# Questions for a Cupin Surface: A Minibinder, Mutation by Mutation

## The starting design: how does it sit?

The target is a bacterial cupin domain-containing protein; cupins are known for their compact β-barrel fold.

Target sequence: MNEFITPPNHVNFKAKRLFGEMGQIIDGSVAYVDLNGGGPIQRHTHEHNHLFIVTKGEARIEVGEETIIVKKDESYLVNGKVPHAVWNNCSSETVMIGISVKGL

The binder is an 81-residue minibinder whose five strands supply nearly all of its contacts.

Starting design: NDDDDEQTIEVRLIEKYDDDDDDDDDDDDDLRIYELRITVKINGKRSLYRLRIIVDDDEIVFKFFDSNGNQIAIIIYDLVR

A model of the two together, with the target as the first chain:
Amino acid sequence: MNEFITPPNHVNFKAKRLFGEMGQIIDGSVAYVDLNGGGPIQRHTHEHNHLFIVTKGEARIEVGEETIIVKKDESYLVNGKVPHAVWNNCSSETVMIGISVKGL
Amino acid sequence: NDDDDEQTIEVRLIEKYDDDDDDDDDDDDDLRIYELRITVKINGKRSLYRLRIIVDDDEIVFKFFDSNGNQIAIIIYDLVR
């Protein structure tokens, strides 16, 4: 059975993969991020891109030298080849849907 | 760097229902519907991927659509706390 997991080098961050490959979409997941949660602690890169949709709370995305705030009902597409990390930016739980998309 | 390859991703909140009961109760019955459109052009060929993401506190539904608007897949996940 698939269960919620904490990805490597993430803290207070639980995610579950809900579906797999659909053409250019690699997978879709839901993540629950508690107070001060996020990750990875050491920013990472990869070939695929991440679309984050915040459905509750607020996220802070560190990408390259920029910091992007993603509010409830907003989204942001992270270029996976740029070092990045995602953090809960509010005092309550943040919930996100993550869509992994093949890079060009 | 090839000028004919591109990827565009759009997300829109297409429906929001906030069930504000007059009893001043928890708002856990909220509903959100997001529409995701992914357009990819690779080697001159364009593809469109459409999905709707329907979220409330108890479940997430992903609906996938072809280019004609026909639903071609559905994923339903129960969000049991």

Every structure and every effect on binding described here is computed, not measured in a laboratory.

In the model, binder residues Ile9, Val11, Leu36 and Ile38 cover a greasy patch of target Ile25, Leu51, Ile53, Leu77, Ile99 and Val101. Binder Ile53, Ile60, Phe62, Phe64 and Ile75 cover another, around target Leu18, Phe19 and Ile97. Polar contacts frame them: binder Gln7 hydrogen-bonds to target Asn49 and the backbone of Lys102, Arg32 forms a salt bridge with Asp73, Tyr34 hydrogen-bonds to Asp73, and Tyr77 hydrogen-bonds to Lys16. This design is the first incumbent.

## Histidine in place of Tyr34, tryptophan in place of Tyr49, phenylalanine in place of Leu51

What happens when three side chains on the binder's second and third strands change together?

Result: computed binding goes down by a wide margin, and the incumbent stays. Tyr34 had touched target Ile53, Thr55 and Asp73, Tyr49 had covered Gly23 and Gln24, and Leu51 had only grazed Ile25. The model finds no dependable placement for the variant, so its new contacts can't be read, nor can the blame be divided.

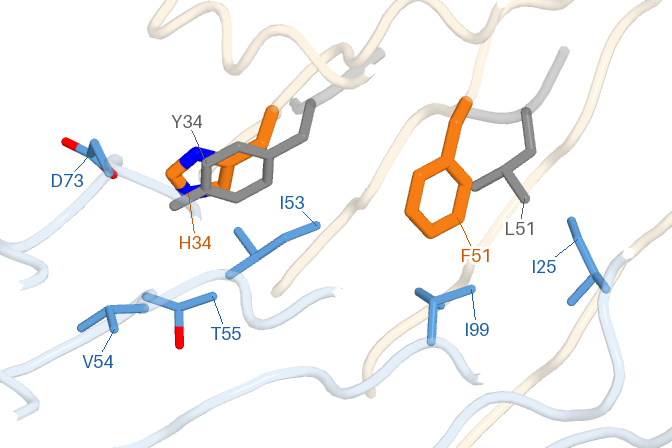
Histidine for Tyr34 and phenylalanine for Leu51, laid onto the earlier pose, near target Ile53, Asp73 and Ile99; old side chains are gray, new ones orange and target residues blue. Throughout, dashed lines are the polar contacts of just the one model drawn; the text follows the consensus of the predictions, so the two can differ.

## Tryptophan in place of Ile9, histidine in place of Val40, leucine in place of Phe64

Can bulk be added on strand 1 and a polar ring on strand 2 while strand 4 gives up an aromatic?

Result: the predicted effect is strongly negative, and the incumbent stays. Trp9 keeps target Leu77 and Val101 but loses Leu51. His40 gains a hydrogen bond to Gln24, while Leu64 keeps Met22 and loses Phe19. The smaller, non-aromatic Leu64 probably covers less greasy surface, but the three mutations are not separated.

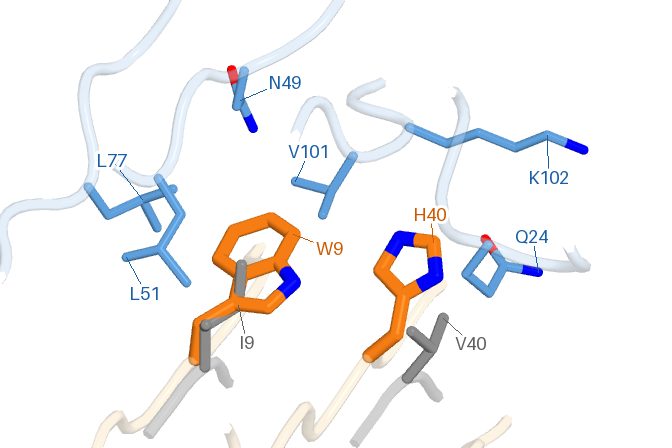
Tryptophan for Ile9 and histidine for Val40, near target Gln24, Leu51, Leu77 and Val101.

## Phenylalanine in place of Val11, serine in place of Asp30

Does a larger greasy side chain suit the middle of strand 1, with an acidic residue at the start of strand 2 swapped for a small polar one?

Result: computed binding goes up, and both mutations are carried forward. Val11 had touched target Leu51, Ile53 and Ser75; Phe11 gives up Leu51 but reaches Asp73 and Glu74. Its greater size plausibly explains the wider reach. Residue 30 touches nothing steadily before or after, though its share in the gain is untested.

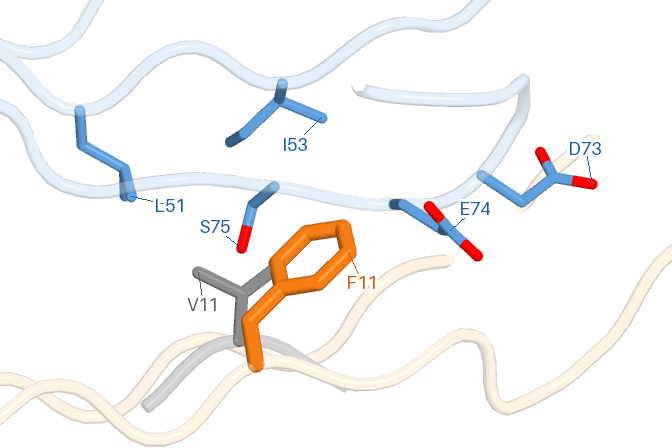
Phenylalanine for Val11, near target Ile53, Asp73, Glu74 and Ser75.

## Tyrosine in place of Phe11, glutamate in place of Tyr34, arginine in place of Tyr49

Will the same region accept a hydroxyl at 11, an acid at 34 and a long basic chain at 49?

Result: far down goes the computed binding, and the incumbent stays. The variant has no reliable modelled pose. Before the change, Tyr34 hydrogen-bonded to target Asp73; a negative Glu34 would likely be repelled by that acid. Whether Tyr11 or Arg49 also does harm remains open.

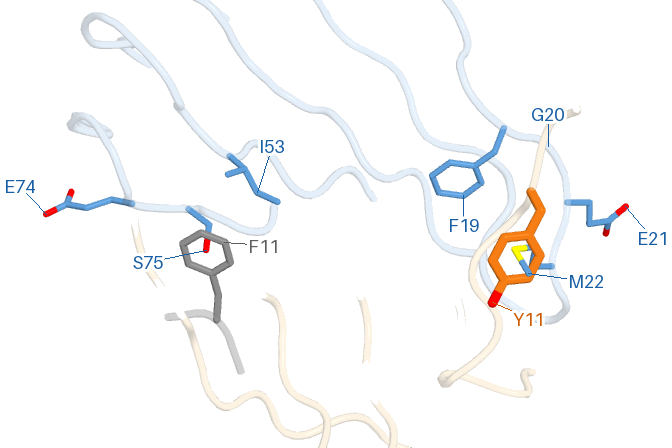
Tyrosine for Phe11, laid onto the earlier pose, near target Met22, Ile53, Glu74 and Ser75.

## Phenylalanine in place of Tyr34, glycine in place of Phe62, lysine in place of Leu79

What if residue 34 keeps its ring but loses its hydroxyl, while Phe62 on strand 4 is stripped back and a charge enters the loop at 79?

Result: the predicted effect is negative, and the incumbent stays. Phe34 still lies against target Asp73 but loses the hydrogen bond and Thr55. Gly62, having no side chain, abandons Leu18, Phe19 and Ile97. Residue 79 makes only a marginal contact with Tyr32 either way. Both losses are plausible causes, but they come together.

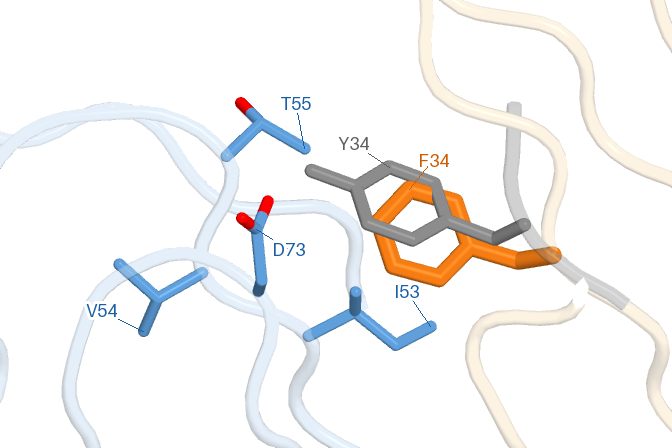
Phenylalanine for Tyr34, near target Ile53, Thr55 and Asp73.

## Proline in place of Glu6, isoleucine in place of Leu13, leucine in place of Tyr77

Can strand 1 take two new side chains while strand 5 trades an aromatic for an aliphatic?

Result: computed binding goes down, and the incumbent stays. Pro6 gains a fuller contact with target Leu104, and Ile13 still meets Asp73. Leu77, however, keeps Leu18 while losing Lys16 and the hydrogen bond to it. That loss is a reasonable suspect, not an isolated cause.

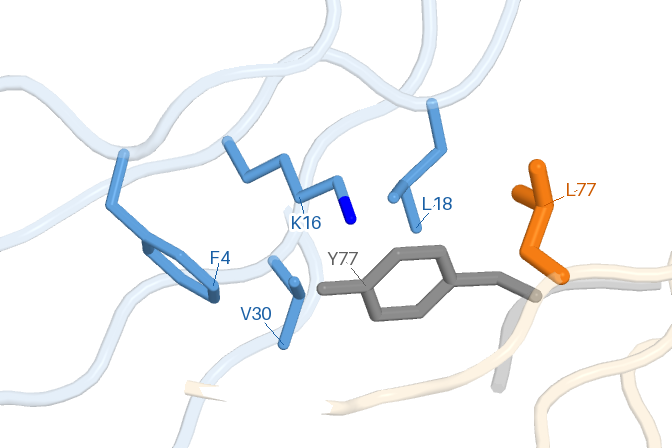
Leucine for Tyr77, near target Phe4, Lys16, Leu18 and Val30.

## Phenylalanine in place of Gln7, glutamine in place of Phe11, aspartate in place of Arg81

Could a polar and a greasy residue on strand 1 effectively trade places, with a charge reversal at the tail?

Result: the predicted effect is negative, and the incumbent stays. Phe7 keeps target Val101 and Leu104 but loses hydrogen bonds to Asn49 and the Lys102 backbone. Gln11 hydrogen-bonds to Ser75, yet gives up Ile53, Asp73 and Glu74. Residue 81 has no steady contact in either version. A polar chain at 11 probably covers the greasy surface less well.

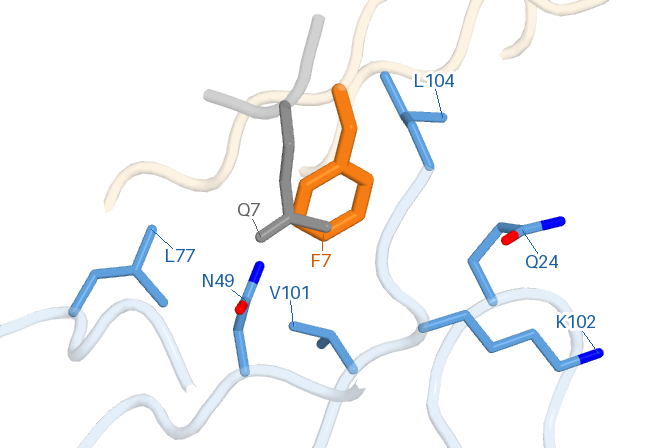
Phenylalanine for Gln7, near target Asn49, Val101, Lys102 and Leu104.

## Threonine in place of Phe11, glycine in place of Leu13, methionine in place of Tyr77

How much side chain can strand 1 lose while a flexible methionine replaces the ring on strand 5?

Result: computed binding drops sharply, and the incumbent stays. Phe11 had spanned target Ile53, Asp73, Glu74 and Ser75, and Leu13 had rested on Asp73. The variant's pose is too uncertain to show what replaces them. Lost bulk on strand 1 is a likely contributor, but Met77 changes as well.

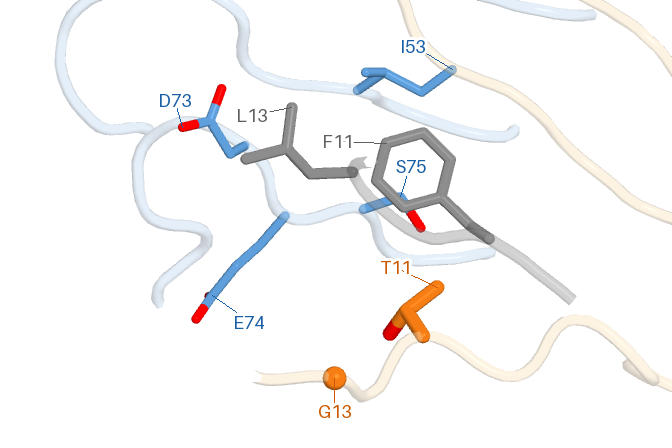
Threonine for Phe11 and glycine for Leu13, laid onto the earlier pose, near target Ile53, Asp73, Glu74 and Ser75.

## Valine in place of Leu36, lysine in place of Val40, proline in place of Val80

Do a slimmer greasy residue and a longer charged one suit strand 2, with a proline in the final loop?

Result: computed binding goes up, and all three mutations are carried forward. Val36 retains target Leu51. Lys40 keeps Gln24, hydrogen-bonds to it and adds Leu104; its longer, polar chain plausibly suits that mixed spot. Pro80 merely brushes Tyr32. Gln7 loses its hydrogen bond to Asn49, so the gain has a cost, and no single mutation earns the credit.

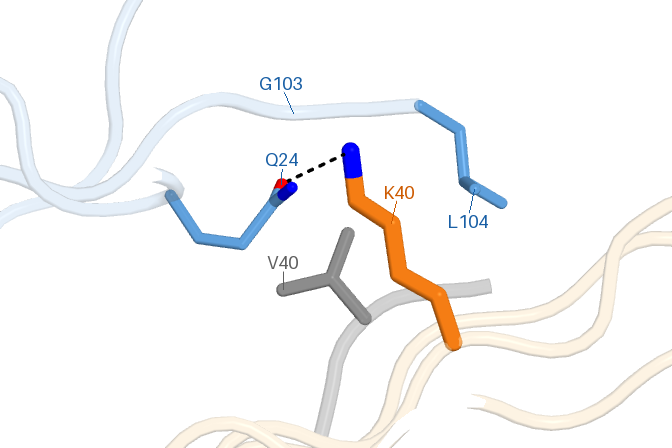
Lysine for Val40, near target Gln24, Gly103 and Leu104.

## Histidine in place of Tyr34, arginine in place of Leu51, threonine in place of Ile60

Will polar side chains do at three positions on strands 2, 3 and 4?

Result: the predicted effect is negative and large, and the incumbent stays. Leu51 had touched target Ile25 and Ile99, Ile60 had covered Val30 and Ile97, and Tyr34 had held Asp73. No trustworthy pose emerges for the variant. Placing polar groups against greasy target residues is a likely problem, though the contributions can't be separated.

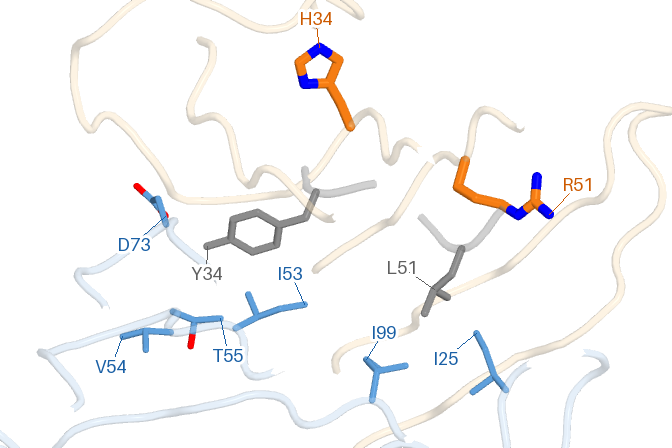
Histidine for Tyr34 and arginine for Leu51, laid onto the earlier pose, near target Ile25, Ile53, Asp73 and Ile99.

## Arginine in place of Glu6, glutamine in place of Phe62, leucine in place of Tyr77

What if strand 1 reverses a charge while strands 4 and 5 each give up an aromatic?

Result: computed binding goes down, and the incumbent stays. Arg6, like Glu6, only skims target Leu104. Gln62 keeps Leu18 and Phe19 but loses Ile97; Leu77 keeps Lys16 and Leu18 but loses Phe4. Less aromatic surface probably hurts here, without showing which site matters more.

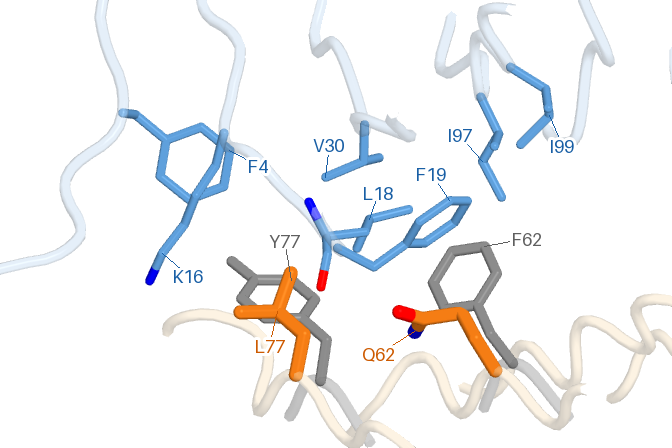
Leucine for Tyr77 and glutamine for Phe62, near target Phe4, Leu18, Phe19 and Ile97.

## Leucine in place of Tyr49, phenylalanine in place of Tyr77, lysine in place of Leu79

Can two tyrosines, on strands 3 and 5, become purely greasy while the loop at 79 gains a charge?

Result: the predicted effect is positive, and all three mutations are carried forward. Leu49 exchanges target Gln24 for Met22 and Ile25. Phe77 leaves Lys16, keeps Phe4 and Leu18, and adds Val30 and Tyr32. Greasy side chains facing greasy neighbors offer a plausible reason, while Lys79 still has only a slight contact with Tyr32.

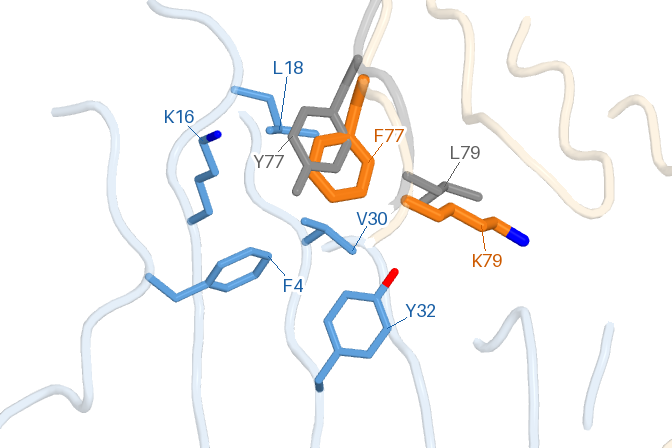
Phenylalanine for Tyr77 and lysine for Leu79, near target Phe4, Leu18, Val30 and Tyr32.

## Valine in place of Lys40, tyrosine in place of Phe77

Does it matter if residue 40 returns to valine and residue 77 to tyrosine?

Result: computed binding barely moves, and the incumbent stays. Val40 loses the hydrogen bond to target Gln24 but still touches it. Tyr77 gives up its greasy contact with Tyr32 and hydrogen-bonds to it instead, keeping Phe4, Leu18 and Val30. Perhaps one contact type makes up for the other; offsetting effects are also possible.

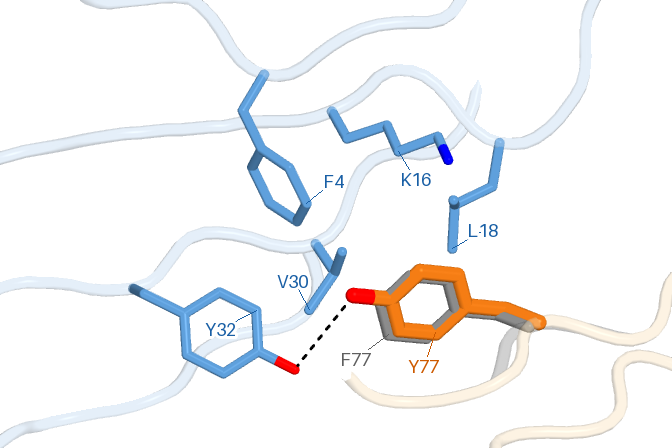
Tyrosine for Phe77, near target Phe4, Leu18, Val30 and Tyr32.

## Proline in place of Asp25, tyrosine in place of Arg32, valine in place of Ile75

Can an aromatic stand in for the arginine on strand 2, alongside a loop proline and a trimmed strand 5 residue?

Result: the predicted effect is about neutral, and the incumbent stays. Tyr32 keeps contact with target Asp73 but loses the salt bridge. It also removes a positive charge from beside Lys72, which may offset that loss. Val75 holds on to Leu18 and Phe19, and residue 25 has no steady contact.

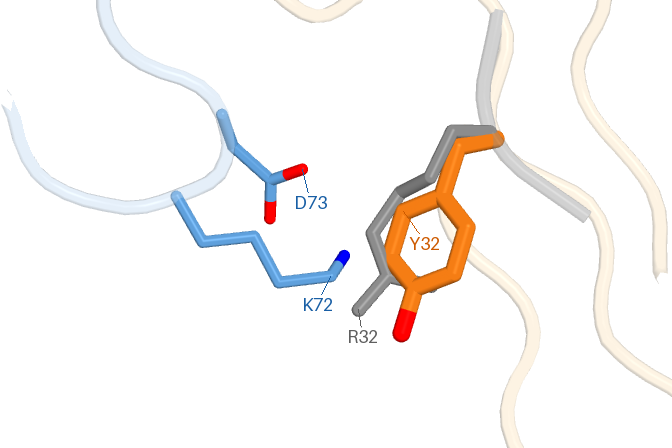
Tyrosine for Arg32, near target Lys72 and Asp73.

## Aspartate in place of Phe11, lysine in place of Arg32, valine in place of Leu49

What follows when an acid enters strand 1, while residues 32 and 49 change to close relatives?

Result: computed binding falls steeply, and the incumbent stays. The model gives no firm pose. Asp11 replaces a ring that had touched target Asp73 and Glu74, so repulsion between acids is a likely cause. The effects of Lys32 and Val49 remain unresolved.

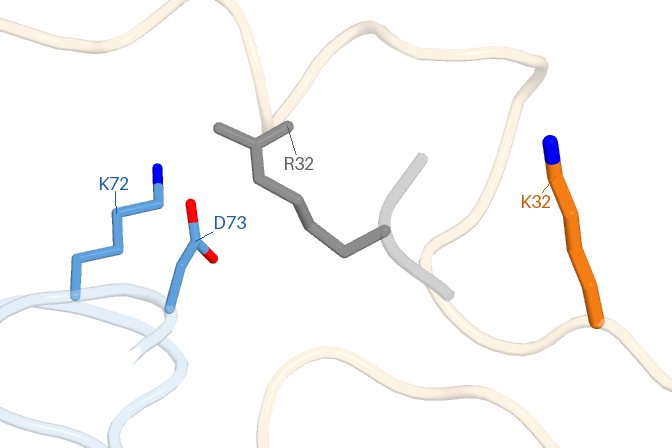
Lysine for Arg32, laid onto the earlier pose, near target Lys72 and Asp73.

## Proline in place of Asp2, lysine in place of Thr8, tyrosine in place of Arg32

Does tyrosine at 32 fare differently with new companions at 2 and 8?

Result: computed binding is essentially unchanged, and the incumbent stays. Tyr32 again loses the salt bridge to target Asp73, but touches both Asp73 and Lys72 and hydrogen-bonds to Lys72. That new bond may compensate. Residues 2 and 8 have no steady target contact before or after.

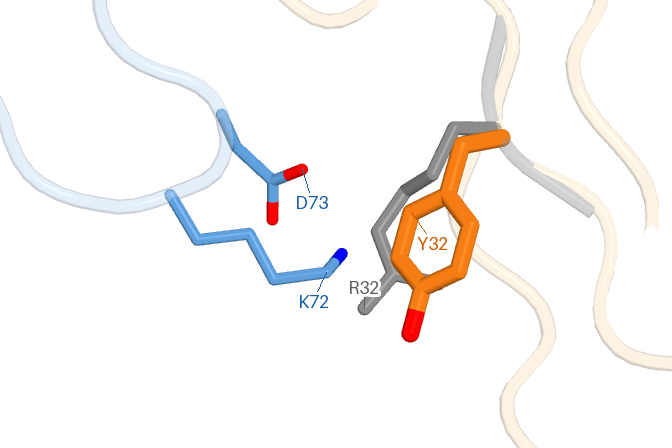
Tyrosine for Arg32, near target Lys72 and Asp73.

## The final design: what does this target want?

The overall best is the design formed when Leu49, Phe77 and Lys79 join the earlier gains. Its predicted improvement over the start is large.

Final design: NDDDDEQTIEFRLIEKYDDDDDDDDDDDDSLRIYEVRITKKINGKRSLLRLRIIVDDDEIVFKFFDSNGNQIAIIIFDKPR

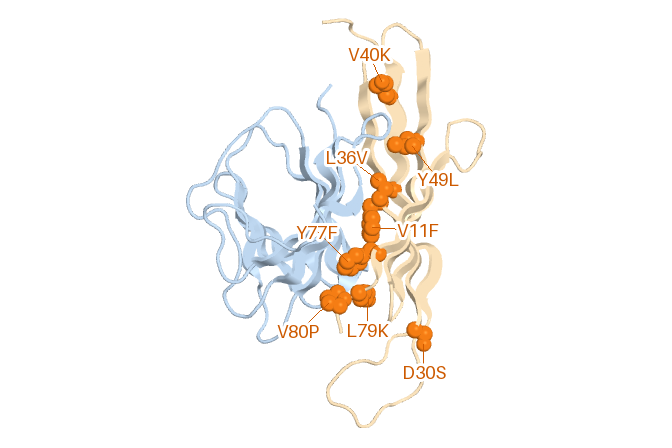
The whole final complex, with the target pale blue, the binder pale orange and the side chains that differ from the start shown as orange spheres.

The predictions favor a broad greasy face with selected polar contacts. At binder position 11, phenylalanine spans target Ile53 through Ser75; every variant carrying tyrosine, glutamine, threonine or aspartate there ranks lower, though always with other mutations. Position 62 appears to need a greasy aromatic against target Leu18, Phe19 and Ile97, since both variants lacking it do worse.

Position 77 favors an aromatic ring near target Phe4 and Leu18: phenylalanine and tyrosine both serve, while variants with leucine or methionine fall behind. At 34, tyrosine combines ring contacts with a hydrogen bond to target Asp73, and no tested replacement keeps pace. Arginine or tyrosine can occupy 32, so the salt bridge to Asp73 does not look essential. Position 40 tolerates lysine or valine beside target Gln24, and leucine at 49 suits Met22 and Ile25.

The predictions advise against acids near target Asp73 and Glu74, and against shrinking or polarizing the greasy core. Because mutations arrive in groups, these remain well-supported suspicions, not isolated effects.